# Reshaping a minibinder against a Holdemanella GGDEF domain protein

The starting design was a 66-residue minibinder that laid a β-sheet against its target, a GGDEF domain-containing protein from Holdemanella.

Target sequence: MTGISNRRSREKMIERVLNNKVSGMMCLVDCDKFKSINDTYGYMAVDEVIVAIAHTLQKSCRDKDVAMRLGGDEFALFIPGVTERKCANAFFKRLFENLKQIQIESIKDHPIIMSLGLAFMMEKKN

Starting binder: MKIDEKEFKLEDVTALLFIHPGKGIFILVLKENGKYFLILAKGNEFVFEEAESEEEVEKKIKEFLQ

The two are predicted to dock like this:
């Protein structure tokens, strides 16, 4: 039921961000540091990690937040209303709470490492 | 910069997210304007730190994880 509504809401929010109609934090997640996981545990383990991260990112988003997969191992998030670093603490706390729940048996002794690019977007009037 | 014996390069206005679910460790290091902001978590501990260099970041992480 909510899947269609979330997709429409996501597309509308992306348009508003691109047209400078909403303030918030854009976060680009890059899972480019999974070579060691692939070398140690194989591609299927890497795929499990990417799926787990995708679910965790989505679970950490509230109704107005947007999470989308850009392709491959990259994700984009937009968190409306978060216009500076201090305001992002609530989101990262939610993300941490959800990351603690990840259970991937095949790599339980291996860290997961990601790069995040952050940009704080301000609505332009006129 | 080394975290858990692994080396990383951190660009300005980027964050490194290090997660070890088996050890219950969550580390975020954000570099902004030559300064570093850290979120360090293990178990029920949750700490915000600041640092002025990668050496200080490494030291704070090492001390936190001990």
């Amino acid at each position: 039921m909510t899947g269609i509504s979330n997709r429409r809401s996501r597309e509308k929010m992306i348009e508003r961000v691109l047209n400078n109609k909403v303030s918030g934090m854009m976060c680009l997640v890059d899972c480019d540091k999974f070579k060691s996981i692939n070398d140690t545990y194989g591609y299927m383990a890497v795929d499990e990690v990417i799926v787990a991260i995708a679910h965790t990112l989505q679970k950490s988003c509230r109704d107005k937040d947007v999470a989308m997969r850009l392709g491959g191992d990259e994700f984009a998030l937009f968190i409306p209303g978060v216009t500076e670093r201090k305001c992002a603490n609530a989101f990262f706390k939610r993300l941490f709470e959800n990351l603690k729940q990840i259970q991937i048996e095949s790599i339980k002794d291996h860290p997961i490492i990601m790069s995040l690019g952050l940009a704080f977007m301000m609505e332009k009037k006129n | 910069m080394k975290i858990d014996e692994k080396e990383f390069k951190l660009e300005d206005v980027t964050a490194l997210l290090f997660i070890h679910p088996g050890k219950g460790i969550f580390i975020l290091v954000l570099k902004e304007n030559g300064k570093y902001f850290l979120i360090l978590a293990k178990g029920n501990e949750f700490v915000f730190e600041e640092a002025e260099s990668e050496e200080e970041v490494e030291k704070k992480i090492k001390e936190f994880l001990q």

The binder's third strand paired with a target strand, with backbone hydrogen bonds from binder Ala15, Leu17 and Ile19 to target Leu116, Met114 and Ile112, respectively. Its later strands covered the target helix bearing Arg85, Phe92, Phe96 and Leu99.

All structures and binding effects here were computed, not measured. Each step altered the best design so far, called the parent, and was compared with it. Residues belong to the binder unless marked as the target's.

## Step 1: Leu30 to His and Glu32 to His

Introducing Leu30 to His and Glu32 to His kept the predicted affinity about the same. His30 still lay against target Arg85 and Leu118 and added a hydrogen bond to the arginine, while His32 gave up glutamate's salt bridge to it. One polar interaction may have offset the other. The starting design remained the parent.

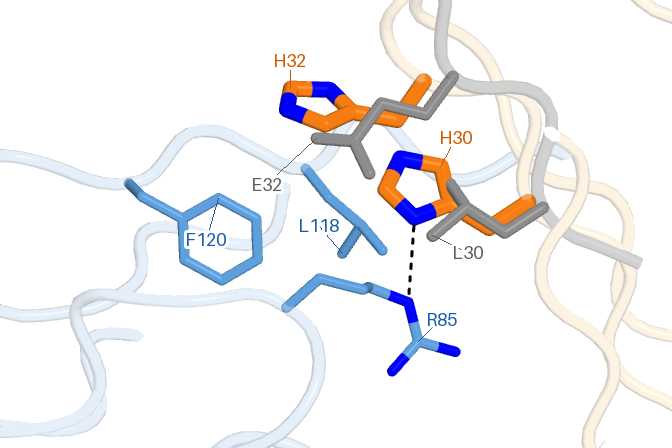
Leu30 to His and Glu32 to His near target Arg85, Leu118 and Phe120, with old side chains gray, new ones orange and target residues blue. In every panel, a dashed line is a polar contact in that particular model; the text follows the consensus of the predictions, so the two can differ.

## Step 2: Phe37 to Asp

After Phe37 to Asp, the modelled interface was plausibly less stable. On the fifth strand, phenylalanine had rested against target Arg85; aspartate kept contact and formed a salt bridge. Charged groups are costly to strip of water, and the pairing probably did not repay the loss of a broad ring. Phe37 stayed.

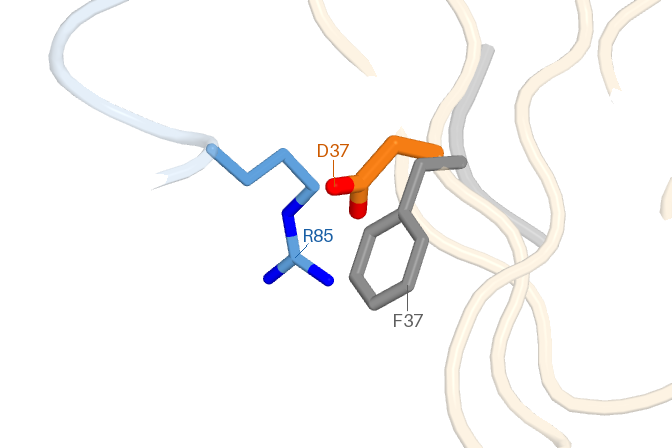
Phe37 to Asp beside target Arg85.

## Step 3: Ala15 to Tyr and Phe26 to Val

With Ala15 to Tyr and Phe26 to Val, predicted binding went down. Tyr15 preserved the strand pairing and added packing against target Phe92, Leu116 and Leu118. Val26 still met target Phe96 and Leu99 and also reached target Lys100. However, Leu30 lost target Leu118, and Phe48 lost target Asn89. Crowding or the missing Phe26 ring could have been responsible, and both substitutions were dropped.

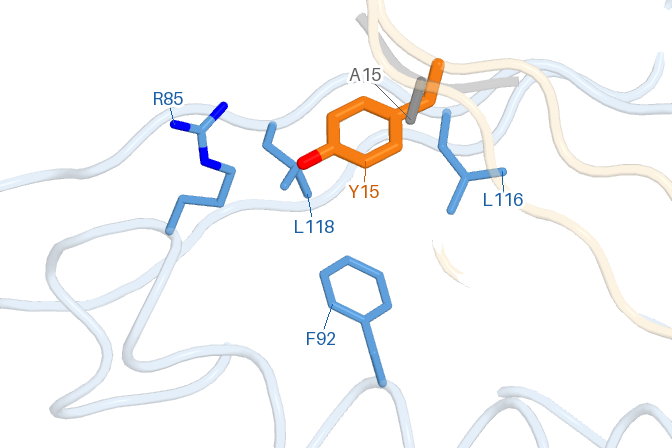
Ala15 to Tyr among target Arg85, Phe92, Leu116 and Leu118.

## Step 4: Ala41 to Ser

The Ala41 to Ser variant was computed to bind about as well as the parent. Both small side chains touched target Phe96 from the fifth strand, so the added hydroxyl apparently fitted without offering much. The parent was retained.

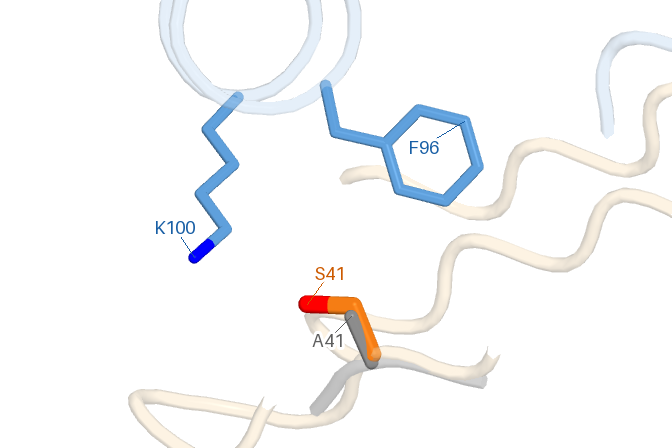
Ala41 to Ser near target Phe96 and Lys100.

## Step 5: Phe37 to His

Introducing Phe37 to His lowered the predicted affinity. Histidine still lay against target Arg85 and now hydrogen-bonded to it. Elsewhere, Val13 gained contact with target Leu118, but Gly43 lost its backbone hydrogen bond to target Lys100. Together with aspartate, this suggested that a nonpolar ring suited the site better than a polar partner for the arginine. Phe37 again stayed.

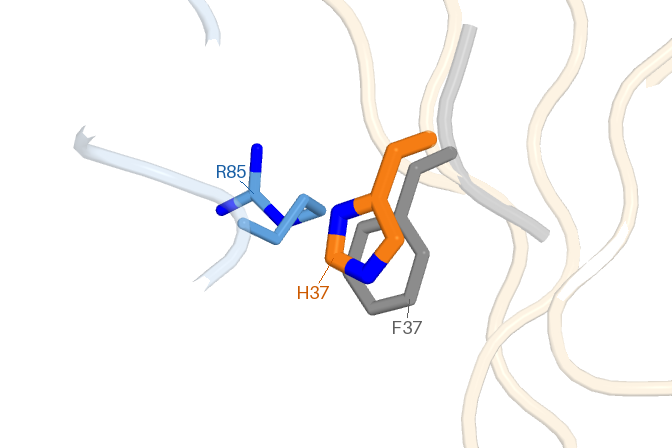
Phe37 to His beside target Arg85.

## Step 6: Phe46 to Leu

Phe46 to Leu left an interface that was plausibly less stable in the model. This sixth-strand position touched target Lys93 and Phe96 both before and after, so the contacts alone did not explain the decline. A flat aromatic ring may have covered them better than a branched chain. Leucine was not adopted.

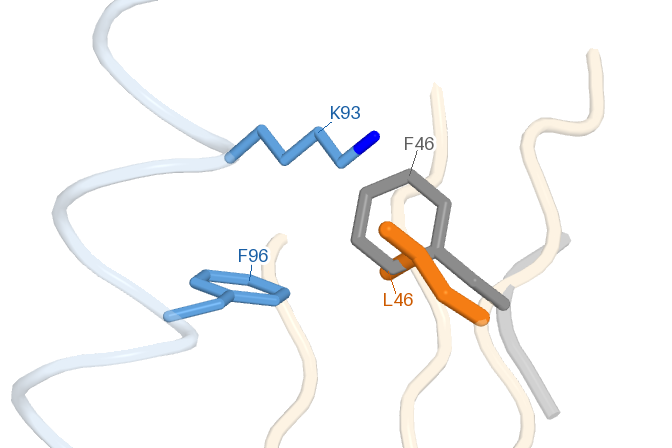
Phe46 to Leu against target Lys93 and Phe96.

## Step 7: Phe18 to Val

With Phe18 to Val, predicted binding stayed roughly level. On the pairing strand, phenylalanine had touched target Pro111 and Ile113, whereas valine reached only the isoleucine. His20 also lost its packing and hydrogen bond with target Asp109. The ring seemed dispensable, perhaps because valine suits β-strands well. The parent did not change.

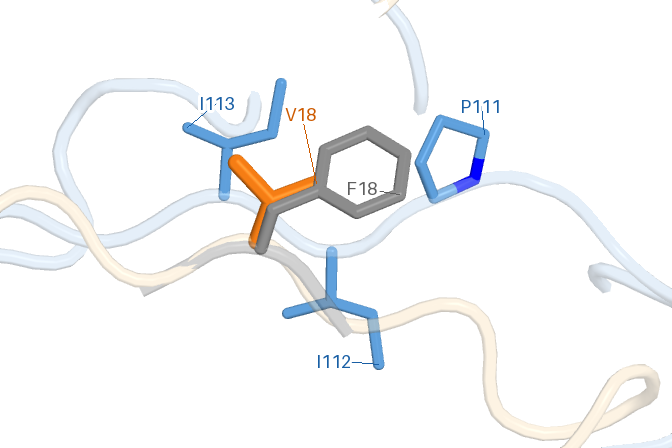
Phe18 to Val near target Pro111, Ile112 and Ile113.

## Step 8: Phe18 to Ser and Ala41 to Asn

The variant with Phe18 to Ser and Ala41 to Asn was predicted to bind less well than the parent. Ser18 only grazed target Ile112 and Ile113, while Asn41 stayed against target Phe96. Lys23 gained contact with target Asp109, but His20 lost its hydrogen bond there. Either polar side chain could have been a poor match for its hydrophobic neighbors. Neither was kept.

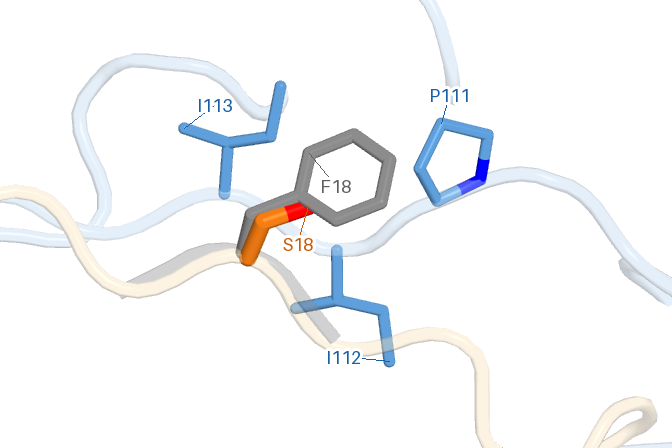
Phe18 to Ser near target Pro111, Ile112 and Ile113.

## Step 9: Ala15 to Leu

Introducing Ala15 to Leu sharply lowered the predicted affinity. Alanine had joined the strand pairing at target Leu116, but the leucine variant could not be placed reliably on the target, leaving no contacts to interpret. Extra bulk may have disturbed the pairing, although the larger tyrosine had found room in step 3. Alanine remained.

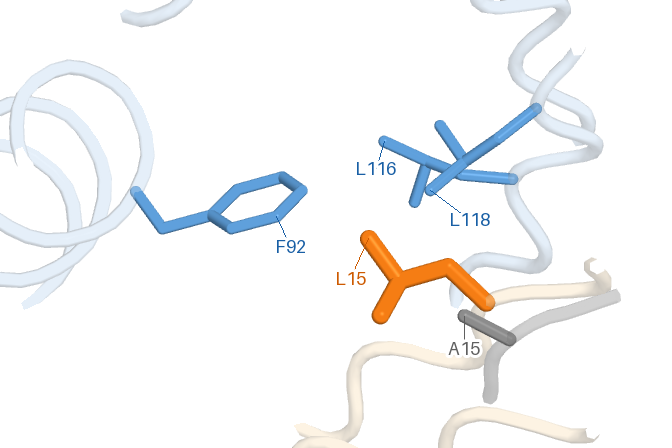
Ala15 to Leu with target Phe92, Leu116 and Leu118.

## Step 10: Leu16 to Phe

After Leu16 to Phe, the computed interface was plausibly less stable. Leucine had packed against target Ile113 from the pairing strand, whereas phenylalanine merely brushed target Met114. Phe8 also shifted from target Ile113 to target Met121, suggesting that the ring rearranged the local fit. The substitution was discarded.

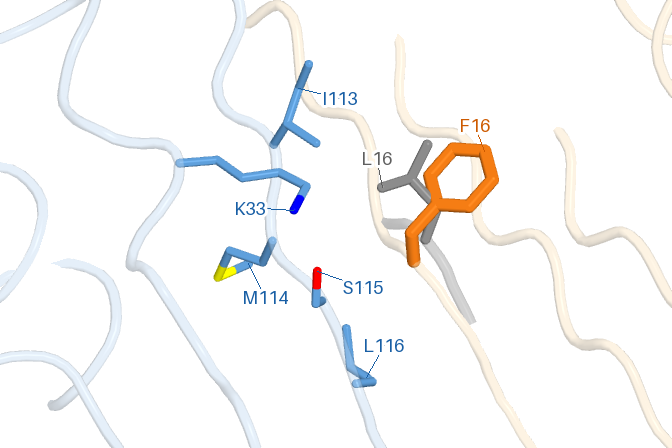
Leu16 to Phe near target Ile113, Met114, Ser115 and Leu116.

## Step 11: Ala15 to Lys

For Ala15 to Lys, predicted binding fell. Lysine held the backbone hydrogen bond to target Leu116 and added packing against target Leu116 and Gly117. Other hydrophobic contacts appeared, though Leu30 lost target Arg85. Every variant with a larger residue here had fared worse, so the site probably favored a small one. Ala15 was retained.

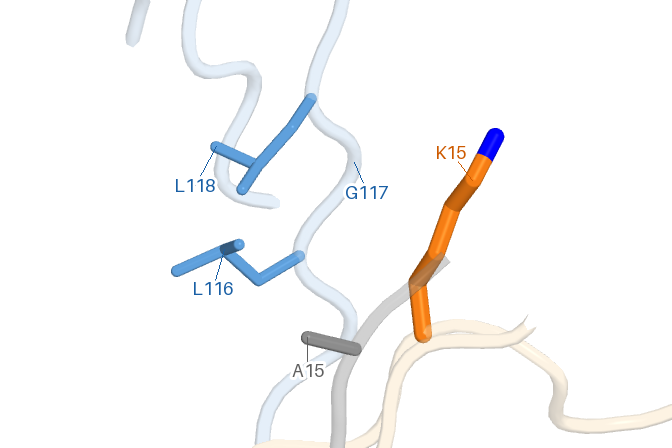
Ala15 to Lys beside target Leu116, Gly117 and Leu118.

## Step 12: Val13 to Pro and Phe46 to Tyr

The variant combining Val13 to Pro and Phe46 to Tyr was judged a weaker binder in the predictions. Loop position 13 hardly reached target Gly117 and Leu118 with either residue. Tyr46 kept target Phe96 but lost target Lys93. That loss or proline's backbone constraint might have accounted for the result, and both substitutions were set aside.

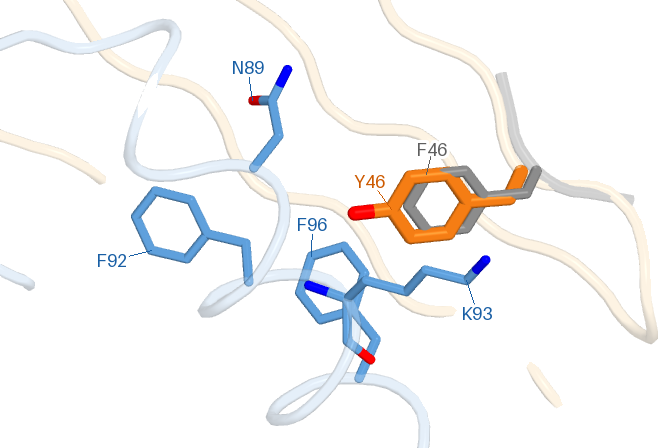
Phe46 to Tyr near target Asn89, Phe92, Lys93 and Phe96.

## Step 13: Ile19 to Trp

Introducing Ile19 to Trp raised the predicted affinity. Isoleucine had touched target Leu99 and Ile112 from the pairing strand. Tryptophan kept these contacts and the backbone hydrogen bond, and extended to target loop residues Ile102 and Ile104. Its broad ring probably filled spare hydrophobic space, outweighing the loss of His20's hydrogen bond to target Asp109. This variant became the parent.

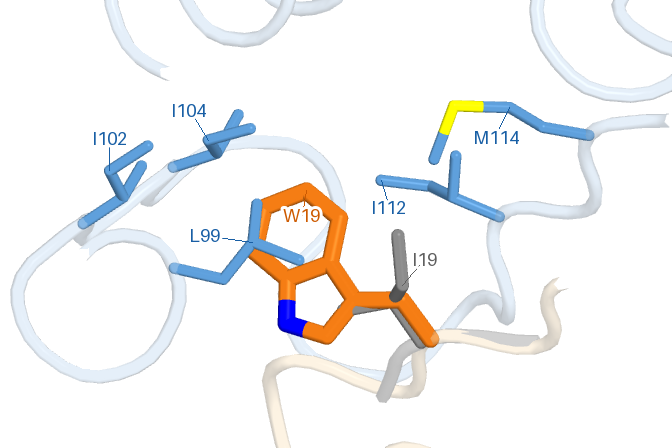
Ile19 to Trp among target Leu99, Ile102, Ile104, Ile112 and Met114.

## Step 14: Leu28 to Phe and Leu30 to Val

After Leu28 to Phe and Leu30 to Val, the modelled interface was plausibly much less stable. On the fourth strand, Phe28 still met target Phe92, while the shorter Val30 kept target Arg85 but lost target Leu118. Leu17 also lost target Leu116. Enlarging one side chain while shrinking the other may have spoiled a close fit. The Trp19 parent stood.

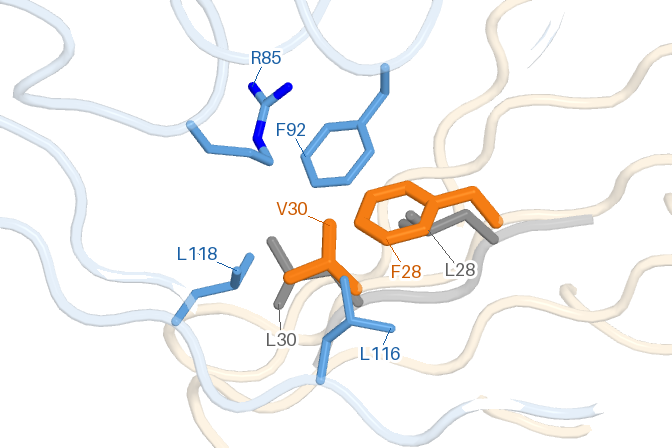
Leu28 to Phe and Leu30 to Val near target Arg85, Phe92, Leu116 and Leu118.

## Step 15: Leu28 to Thr

With Leu28 to Thr, predicted binding declined. Both residues touched target Phe92, so no lost contact explained the change. Threonine is shorter and more polar, and probably covered the aromatic ring less well. Leu28 stayed.

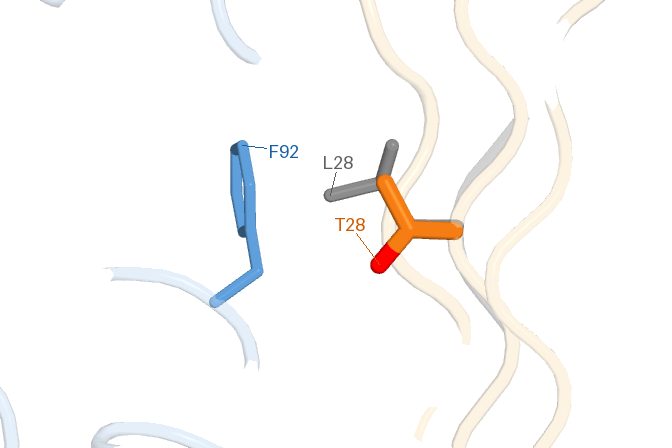
Leu28 to Thr against target Phe92.

## Step 16: Leu17 to Phe

The Leu17 to Phe variant was expected to bind more weakly than the parent. Phenylalanine preserved leucine's strand pairing and its contacts with target Met114 and Leu116, and added target Phe96 and Leu99. More contacts need not mean a better fit: the rigid ring may have crowded the space between the target's strand and helix. Leucine was kept.

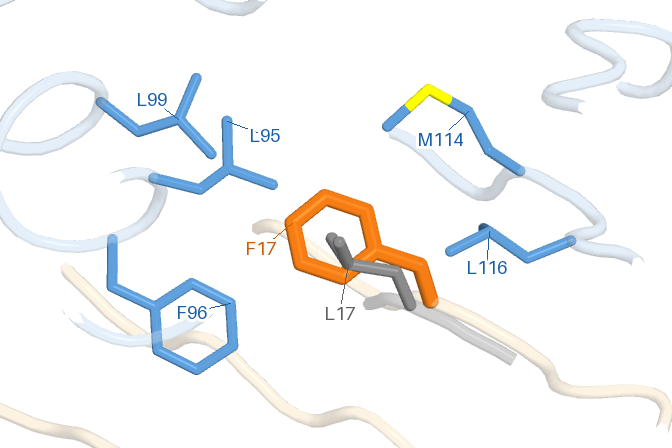
Leu17 to Phe among target Leu95, Phe96, Leu99, Met114 and Leu116.

## Step 17: Pro21 to Met

Introducing Pro21 to Met increased the predicted affinity. In the loop after the pairing strand, proline had touched target Ile112. Methionine instead lay along target Ile102, Gln103, Ile104 and Lys108. His20 regained its hydrogen bond to the backbone of target Asp109, although Leu30 lost target Leu118. A long, flexible side chain and a freer backbone probably suited this target loop. Met21 joined Trp19 in the new parent.

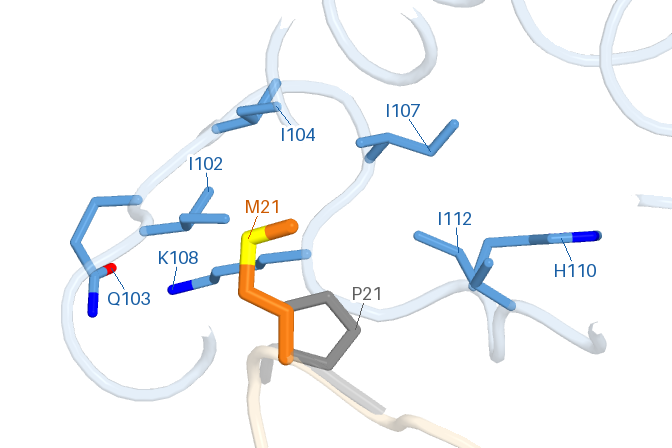
Pro21 to Met near target Ile102, Gln103, Ile104, Lys108 and Ile112.

## Step 18: Gly22 to Ala and Phe26 to Glu

After Gly22 to Ala and Phe26 to Glu, the computed interface was plausibly more stable. Ala22 kept glycine's backbone hydrogen bond to target Lys108 and added packing against target Lys108 and Asp109. Glu26 retained target Phe96 and Leu99 and reached target Lys100, though without a salt bridge. Leu30 recovered target Leu118. Closer loop packing or a negative charge near lysine could have helped, but neither substitution was tested alone. Both were carried forward.

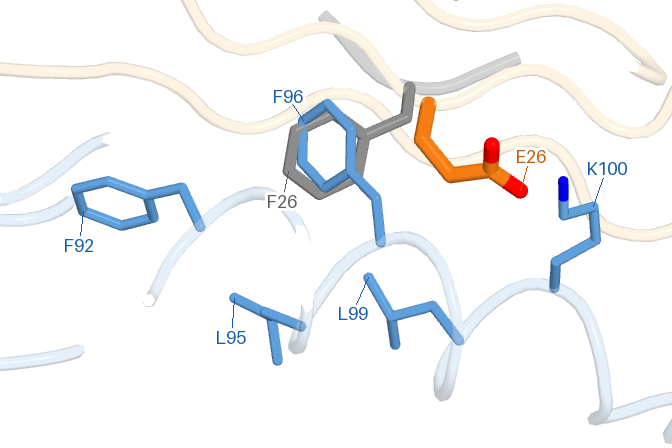
Phe26 to Glu near target Phe92, Leu95, Phe96, Leu99 and Lys100.

## The final design

The best design carried Ile19 to Trp, Pro21 to Met, Gly22 to Ala and Phe26 to Glu. It was predicted to bind far better than the starting design, with a confidently modelled interface.

Final binder: MKIDEKEFKLEDVTALLFWHMAKGIEILVLKENGKYFLILAKGNEFVFEEAESEEEVEKKIKEFLQ

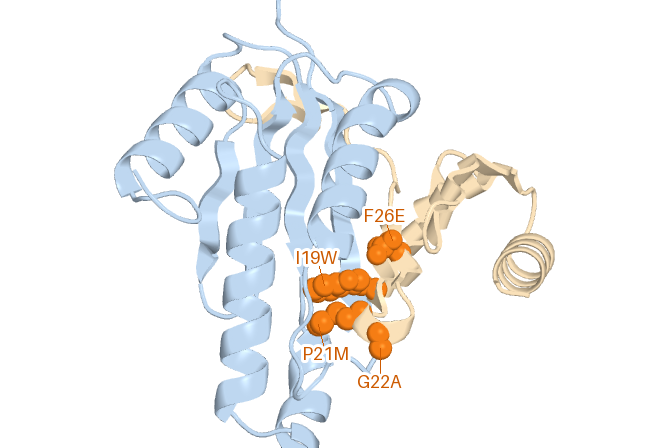
The final complex, with the target pale blue, the binder pale orange and side chains that differ from the start as orange spheres.

## What this target wants from a binder

The predictions favored a strand paired with the target through the backbones of positions 15, 17 and 19. Along it, they preferred a small alanine at 15 and leucines at 16 and 17, while 18 tolerated valine. The room for growth lay toward target Ile102 and Ile104, where a large aromatic at 19 and a flexible hydrophobic chain at 21 each helped. Alanine at 22 and glutamate at 26 were favored as a pair.

Over the target helix, the predictions favored leucine at 28 and phenylalanine at 46 against target Phe92 and Phe96, respectively, a small residue at 41, and phenylalanine at 37 against target Arg85. They argued against adding bulk at 15 through 17, shrinking 28 or 46, and trading the ring at 37 for a polar group, even one that formed a new hydrogen bond or salt bridge.